The target was the Rho-binding antiterminator from Vibrio.

Target sequence: MVTCSQYDYIELACLFHLPVKLTLKNGLTYSGTAMDTLRNEHQQECIVLKNEQSEHLIETNALLMMEALSSHPHFTLIKFD

Starting nanobody binder (numbered sequentially along the chain): QVQLQESGGGLVQAGGSLRLSCAASGTSGIILFMGWYRQAPGKERELVAGILSSGGTLYADSVKGRFTISRDNAKNTVYLQMNSLKPEDTAVYYCAVAASRDDSRRDPSLYWGQGTQVTVSS

Modelled complex:
Amino acid sequence: MVTCSQYDYIELACLFHLPVKLTLKNGLTYSGTAMDTLRNEHQQECIVLKNEQSEHLIETNALLMMEALSSHPHFTLIKFD
Amino acid sequence: QVQLQESGGGLVQAGGSLRLSCAASGTSGIILFMGWYRQAPGKERELVAGILSSGGTLYADSVKGRFTISRDNAKNTVYLQMNSLKPEDTAVYYCAVAASRDDSRRDPSLYWGQGTQVTVSS
């Protein structure tokens, strides 16, 4: 099966702990540091996004886009299907 | 200490091809990412292509369909096949490797090669 390269950018962001803004399909946004991926209690792949005092588990299938919040060479904007 | 040896750059005419290689040595840990970045004069360094330990590949939109990244795990070597080269591809190309220090996948260090010049004449 061909791996979807847009979702591989989530792995890259977590690898380097990149600061990102995530926009969800329902219009909500979250900003923070990409920390890791894990499966929630429903076995759905999630990104762990950490900011000052909170962590958010956001299902990757709910993502619309991910924007870079720092100047780094890896990406500026990733759109998900 | 991780050492990176890049090769394969040079001068080529538009429409031509080049293949870059980068061999990583000195790692005692897990290589989590190998990739190629480029920097043209007056521009910021940008990711061109990468390959993750999961096998996932990443490409900048500007090179999709023209460039192919591959990896030889036995040699810890990453390759970038660059086809249909354009003058806009002219840049210094840098190999980059993210490796953990030991058998841990935590807090990888990012290592950079010294760069190899790629020049595409029109």

Every structure and every effect on binding described here was predicted by computation, not measured.

The first variant combined D107I and L110M, both in the binder's CDR3, and scored far below the starting design. L110 had rested against F16 in a target helix, while D107 only grazed the target's H17. The variant could not be placed reliably on the target, so its new contacts were unknown and neither mutation could be singled out. The starting design remained the incumbent, the design on which further mutations were made.

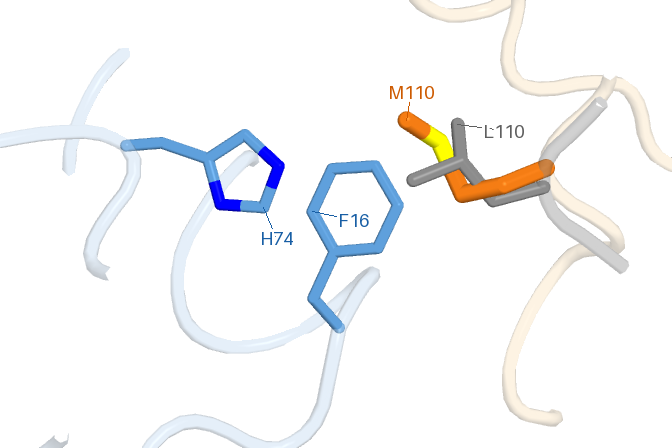
L110M near target F16 and H74, with the old side chain gray, the new one orange and target residues blue. Here and below, any dashes link polar atoms that lie close in one sampled model; a bond that most other predictions lack is treated as absent in the text.

L58A with D107T was predicted to impair binding. L58, in CDR2, had lain across the target's helical residues D8, Y9 and L12. Alanine keeps only a methyl group, so lost packing was a plausible cause, but the model gave no dependable arrangement of the complex, and the threonine might have contributed.

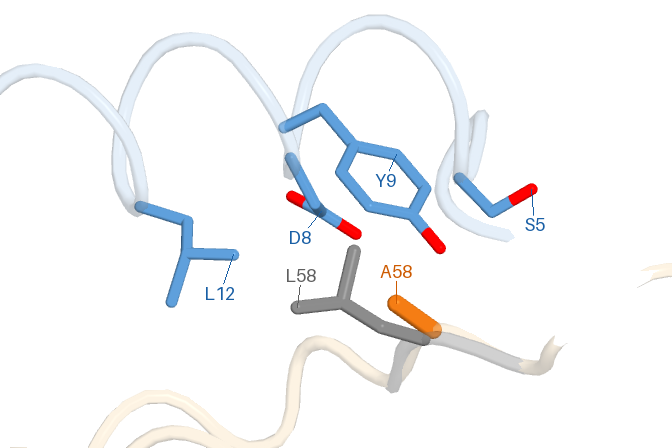
L58A laid onto the earlier design's pose, with target S5, D8, Y9 and L12.

Pairing L52I with L110N also scored below the incumbent. L52, in CDR2, had sat against target D8 and E11. Isoleucine branches closer to the backbone than leucine, and asparagine put a polar amide where a hydrocarbon had met target F16. Either might have fitted poorly, but the binder's placement was too uncertain to tell.

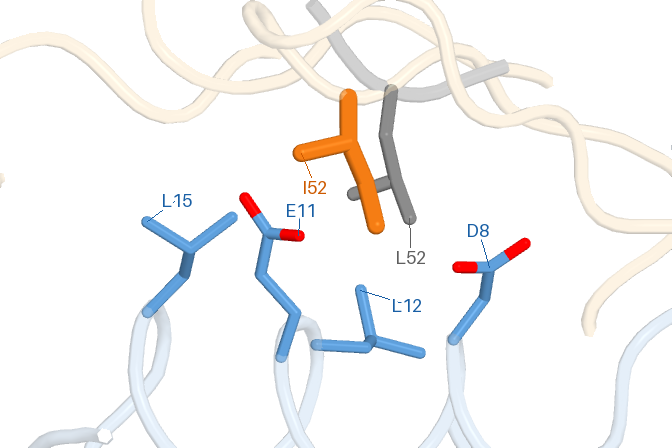
L52I with target D8, E11, L12 and L15.

A98H and D107R together were predicted to impair binding severely. The small A98 of CDR3 had touched target F16, where a histidine ring might have lacked room, and arginine reversed the binder's charge near target H17. With no trustworthy model of the complex, both explanations remained conjecture.

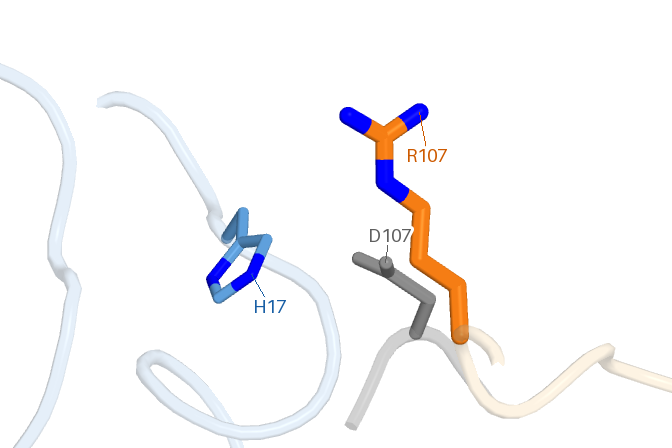
D107R laid onto the earlier design's pose, with target H17.

The triple variant L32G, F33Y and L110V scored far below the incumbent. The original residues had covered the target's hydrophobic helix surface: L32 and F33 of CDR1 met L15 and L12, respectively, and L110 met F16. Glycine and valine both removed nonpolar bulk, which may have mattered, but no reliable binding geometry emerged and the effects could not be separated.

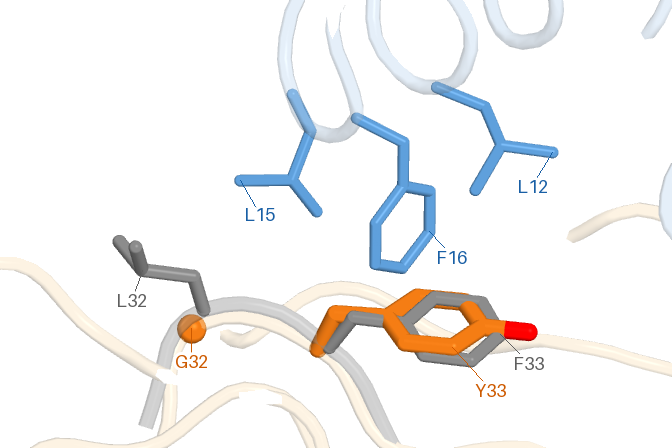
F33Y and L32G laid onto the earlier design's pose, with target L12, L15 and F16.

L52F with D107N was predicted to impair binding. It enlarged the side chain beside target D8 and E11 and removed a charge near target H17. The fit to the target was again unresolved. Every variant that replaced the binder's D107 had fared badly, although each carried another mutation too.

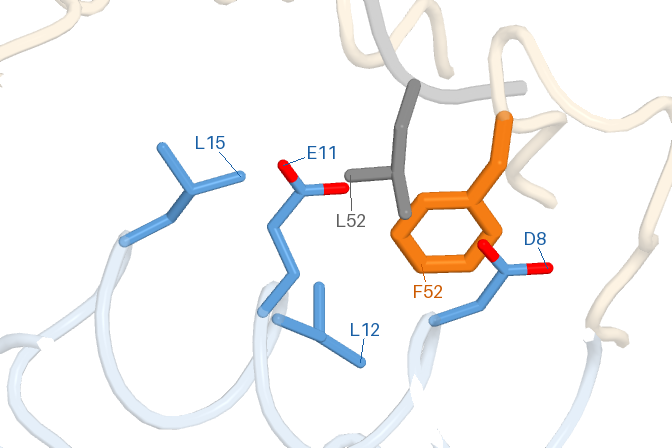
L52F with target D8, E11, L12 and L15.

Combining F33V and L58Q gave a score far below the incumbent's. Both original residues had leaned on target L12, and L58 also on D8 and Y9. Shrinking one and making the other polar probably left that leucine poorly covered, though the model was too uncertain to show it.

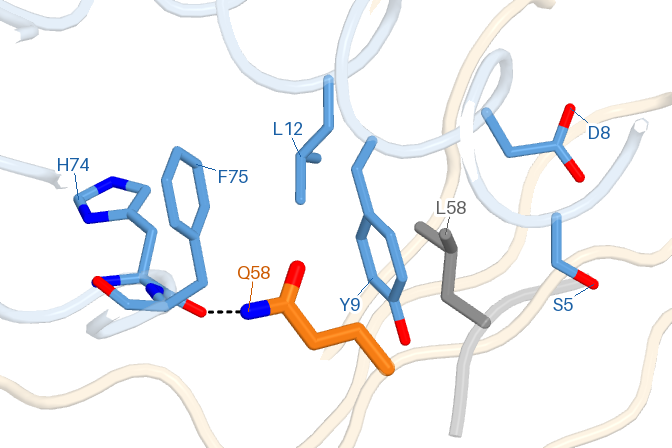
L58Q with target S5, D8, Y9, L12, H74 and F75.

T57I with R105L was predicted to improve binding, and this variant became the incumbent. Position 57, in CDR2, only brushed target S5 and D8 with either side chain, and position 105, in CDR3, had no consistent partner on the target before or after. Both mutations added hydrophobic character, but the contacts did not explain the gain.

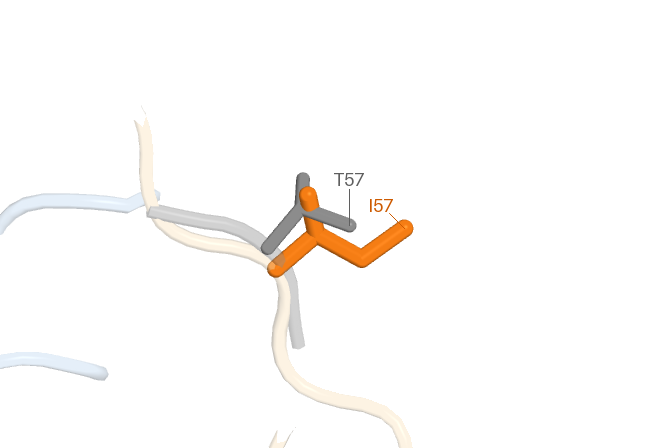
T57I, with no target residue close enough to be drawn.

L32Q with L52F scored below the new incumbent and was dropped. Q32 still touched target L15, as the leucine had, and F52 kept the contacts with target D8 and E11 while extending to L12 and L15. Broader contact was therefore no guarantee of a better score. A flexible, polar glutamine may have been a poor partner for L15, but it was not tested alone.

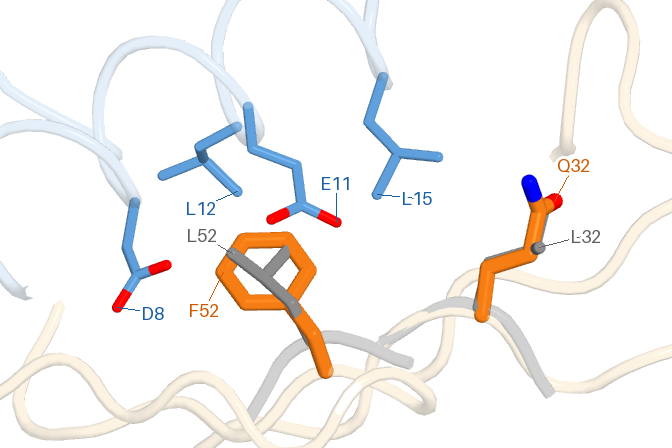
L52F and L32Q with target D8, E11, L12 and L15.

P108R and S109N, in CDR3, scored level with the incumbent and were not kept. P108 had rested on target L15; R108 did too, while also hydrogen bonding to its backbone and reaching target H17. Position 109 stayed out of contact. The binder shifted, bringing its Y37 against target F16 and its L105 against C14 and L15. In exchange, its framework residue R45 left target P73, and L47 lost its packing with target Y9 and H74. The gains and losses seemingly cancelled.

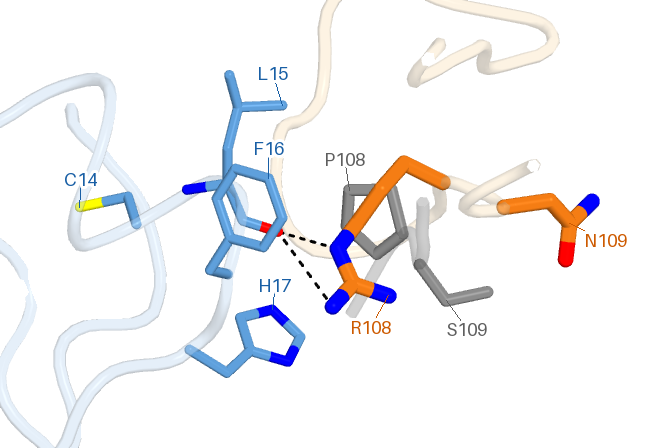
P108R and S109N with target C14, L15, F16 and H17, the old binder laid onto the new pose.

L32H, L52F and P108A together scored above the incumbent, and all three were carried forward. H32 kept the contact with target L15, F52 again spread from target D8 and E11 onto L12 and L15, and A108 only skimmed L15, which the proline had pressed against. Elsewhere the binder's F33 reached target F16, its L58 reached S5, and its E44 formed a hydrogen bond to S71. Binder L47 lost packing with target Y9 and H74, and binder S54 lost its hydrogen bond to E11.

A broad aromatic ring suits an exposed hydrophobic helix face, but L52F had also appeared in two variants that scored lower. Compared with L32Q and L52F, the difference lay in histidine at 32, alanine at 108, or both.

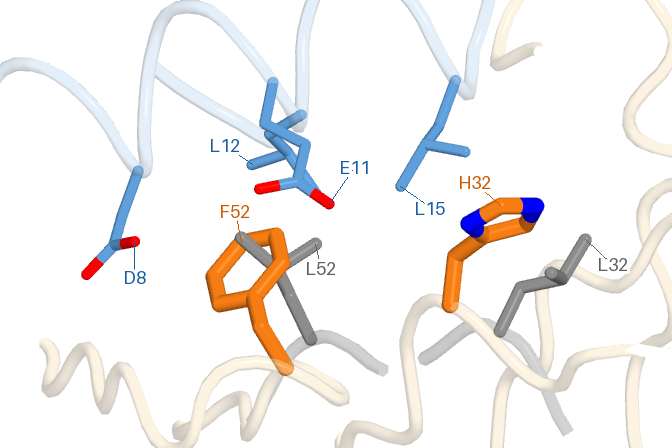
L52F and L32H with target D8, E11, L12 and L15.

S54D with S104G was predicted to impair binding greatly. In the incumbent, S54 of CDR2 no longer had a stable contact, while S104 of CDR3 hydrogen bonded to D36 in a target strand. Glycine removed that hydroxyl and could have loosened the loop, and aspartate brought negative charge near the target's acidic D8 and E11. No credible placement was obtained to distinguish these possibilities.

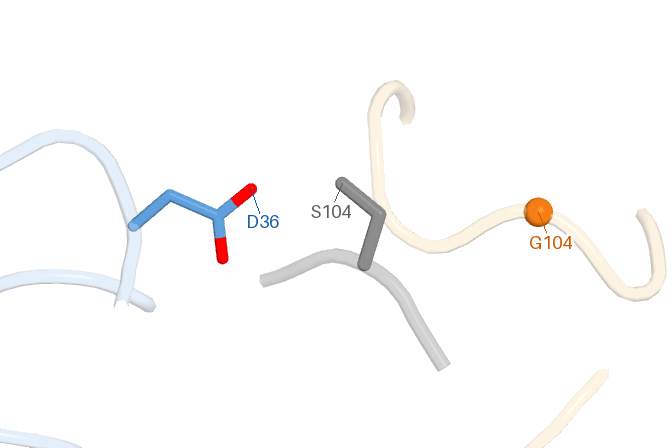
S104G laid onto the earlier design's pose, with target D36.

The variant carrying R106L and L110I scored below the incumbent. R106, in CDR3, had lain along target M35 and D36, formed a salt bridge with E55, and made hydrogen bonds involving the backbone with H17 and M35. Leucine preserved the packing and the bond to H17 but lost the salt bridge and the backbone pairing with M35. I110 still met target F16. The lost polar contacts were the likelier cause, although the isoleucine could not be cleared.

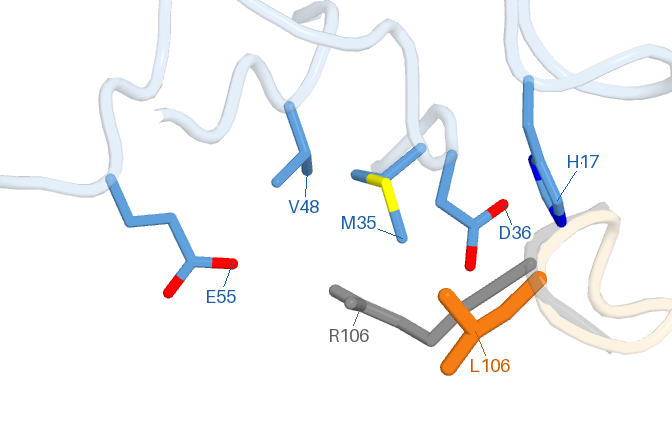
R106L with target H17, M35, D36, V48 and E55.

F52R with L110I scored far below the incumbent. R52 formed salt bridges with target D8 and E11 but gave up the phenylalanine's contacts with L12 and L15. I110 stayed against target F16, which the binder's Y37 now also touched, and the binder's L58 lost target S5. This variant shared L110I with the previous one and fell further, suggesting that F52R was more costly than R106L. Exposed salt bridges compete with water and probably could not repay the lost hydrophobic burial.

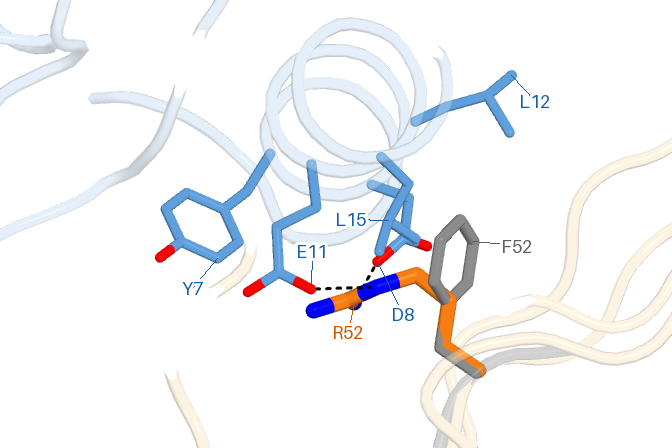
F52R with target Y7, D8, E11, L12 and L15.

F33Y with L110P was predicted to improve binding, and the pair entered the incumbent. Y33 kept the phenylalanine's contacts with target L12 and F16 and added L15, while P110 held the leucine's place against F16. The binder's A98 gained packing with target F16, A108 with L15, and framework W112 with P73. Its S104 and L105 lost hydrogen bonds to target D36.

Fuller coverage of the hydrophobic patch may have outweighed those losses, and proline may have stiffened CDR3. Neither mutation was isolated. F33Y had earlier belonged to a variant that scored far lower, which showed how little a combined result says about each part.

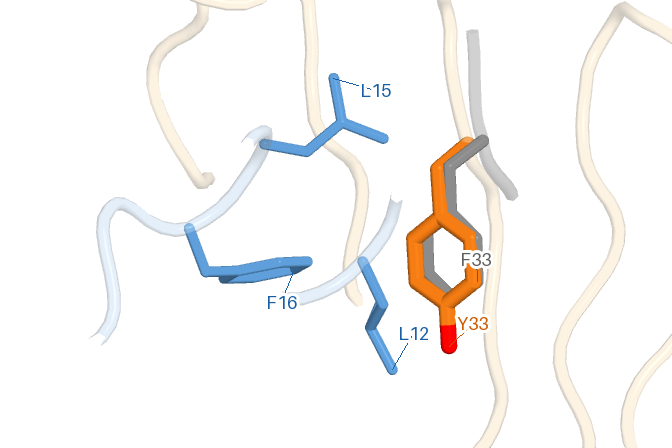
F33Y with target L12, L15 and F16.

S28N and D103G left predicted binding essentially unchanged and were not adopted. Neither position, in CDR1 and CDR3 respectively, engaged the target consistently before or after. The binder's R106 gained a salt bridge with target D36, without evident benefit.

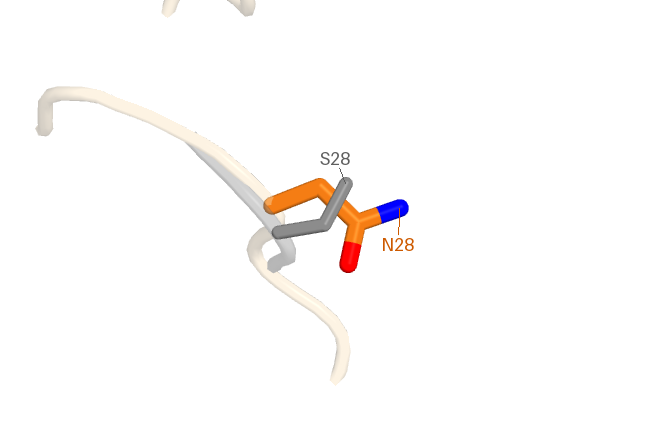
S28N, with no target residue close enough to be drawn.

With S53R in CDR2 and A99V in CDR3, the score stayed about the same, so the incumbent stood. Old and new side chains alike lacked lasting contact with the target, which probably explained the tolerance. Nearby, binder L105 regained a backbone hydrogen bond to target D36, and binder A98 lost its contact with F16.

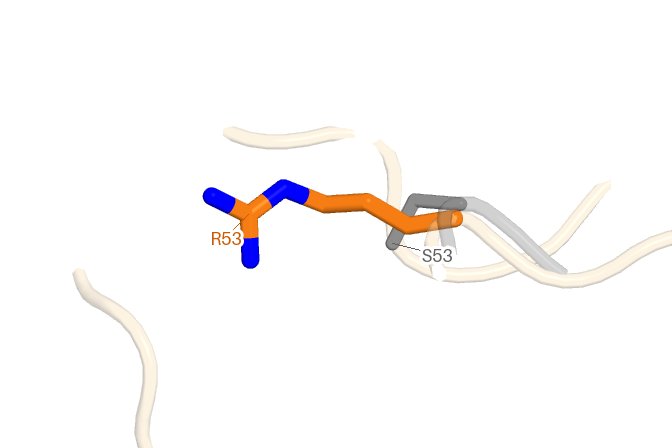
S53R, with no target residue close enough to be drawn.

I57F with L105M made no clear difference to predicted binding and was set aside. I57 had grazed target D8, and F57 added only glancing contacts with M1 and S5. By this stage the binder's L105 was nestled against target E11, C14, L15 and D36. Methionine, similarly nonpolar but longer, kept these contacts and reached T37.

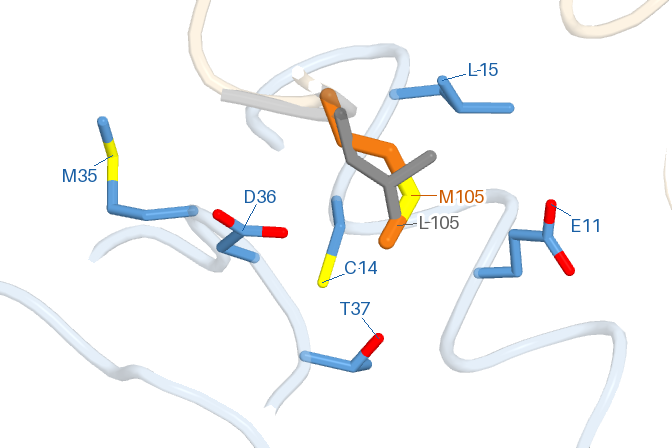
L105M with target E11, C14, L15, M35, D36 and T37.

D102T and L105F scored on a par with the incumbent and did not replace it. Position 102, in CDR3, remained off the interface. F105 met the same target residues as the leucine and added backbone hydrogen bonds with H17 and D36, and binder S104 bonded to D36 again. However, binder R106 lost both its packing and its backbone pairing with target M35. The loop appeared to trade one set of contacts for another.

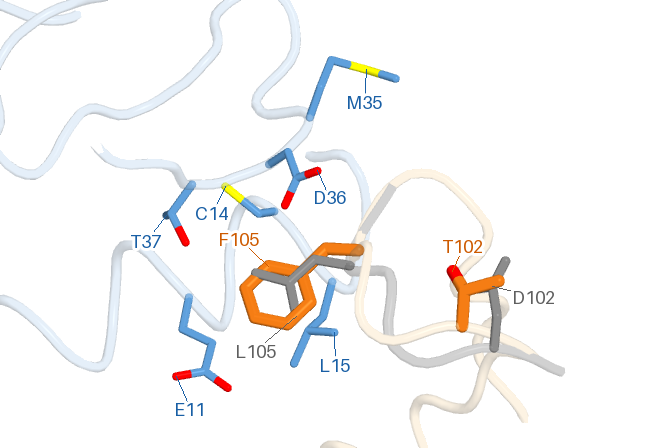
L105F and D102T with target E11, C14, L15, M35, D36 and T37.

The best design overall was thus the incumbent established by F33Y and L110P, which also carried L32H, L52F, T57I, R105L and P108A. It scored far above the starting design, and its interface was modelled with confidence.

Final sequence: QVQLQESGGGLVQAGGSLRLSCAASGTSGIIHYMGWYRQAPGKERELVAGIFSSGGILYADSVKGRFTISRDNAKNTVYLQMNSLKPEDTAVYYCAVAASRDDSLRDASPYWGQGTQVTVSS

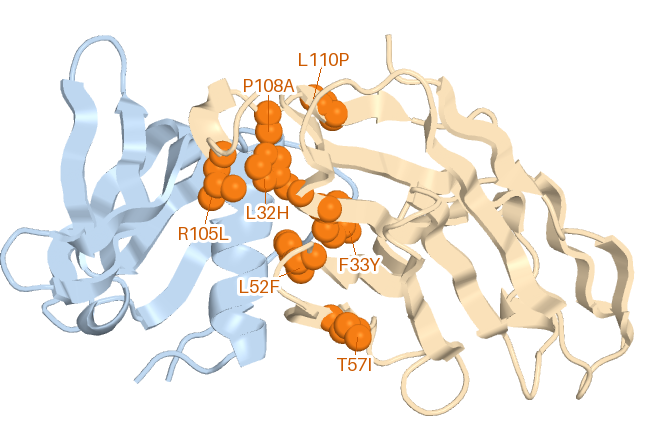
The whole final complex, with the target pale blue, the binder pale orange and the side chains that differ from the start as orange spheres.

Taken together, the predictions favored thorough coverage of the target's helical L12, L15 and F16. The binder supplied it with rings at H32, Y33 and F52 and compact side chains at A98, A108 and P110. Leucine at 58 covered target S5, D8 and Y9, and a sizeable hydrophobic residue suited position 105, beside target C14 and L15, with leucine, methionine and phenylalanine faring alike. Because mutations always came in groups, these preferences were inferences.

Around that core, the favored design kept arginine at 106 to reach target E55 and pair with the M35 backbone. Its framework held the target's loop: Y37, R45, L47 and W112 gathered around P73 and H74, and E44 bonded to S71. None of those framework residues was varied.

The predictions argued against trading hydrophobic cover for salt bridges at binder position 52, and against shrinking 33 or making 58 small or polar. They also gave reason for caution with a bulky residue at 98, the S54D and S104G pair, and any replacement of D107. Changes at binder positions 28, 53, 99, 102 and 103 were tolerated, but offered no predicted gain in binding.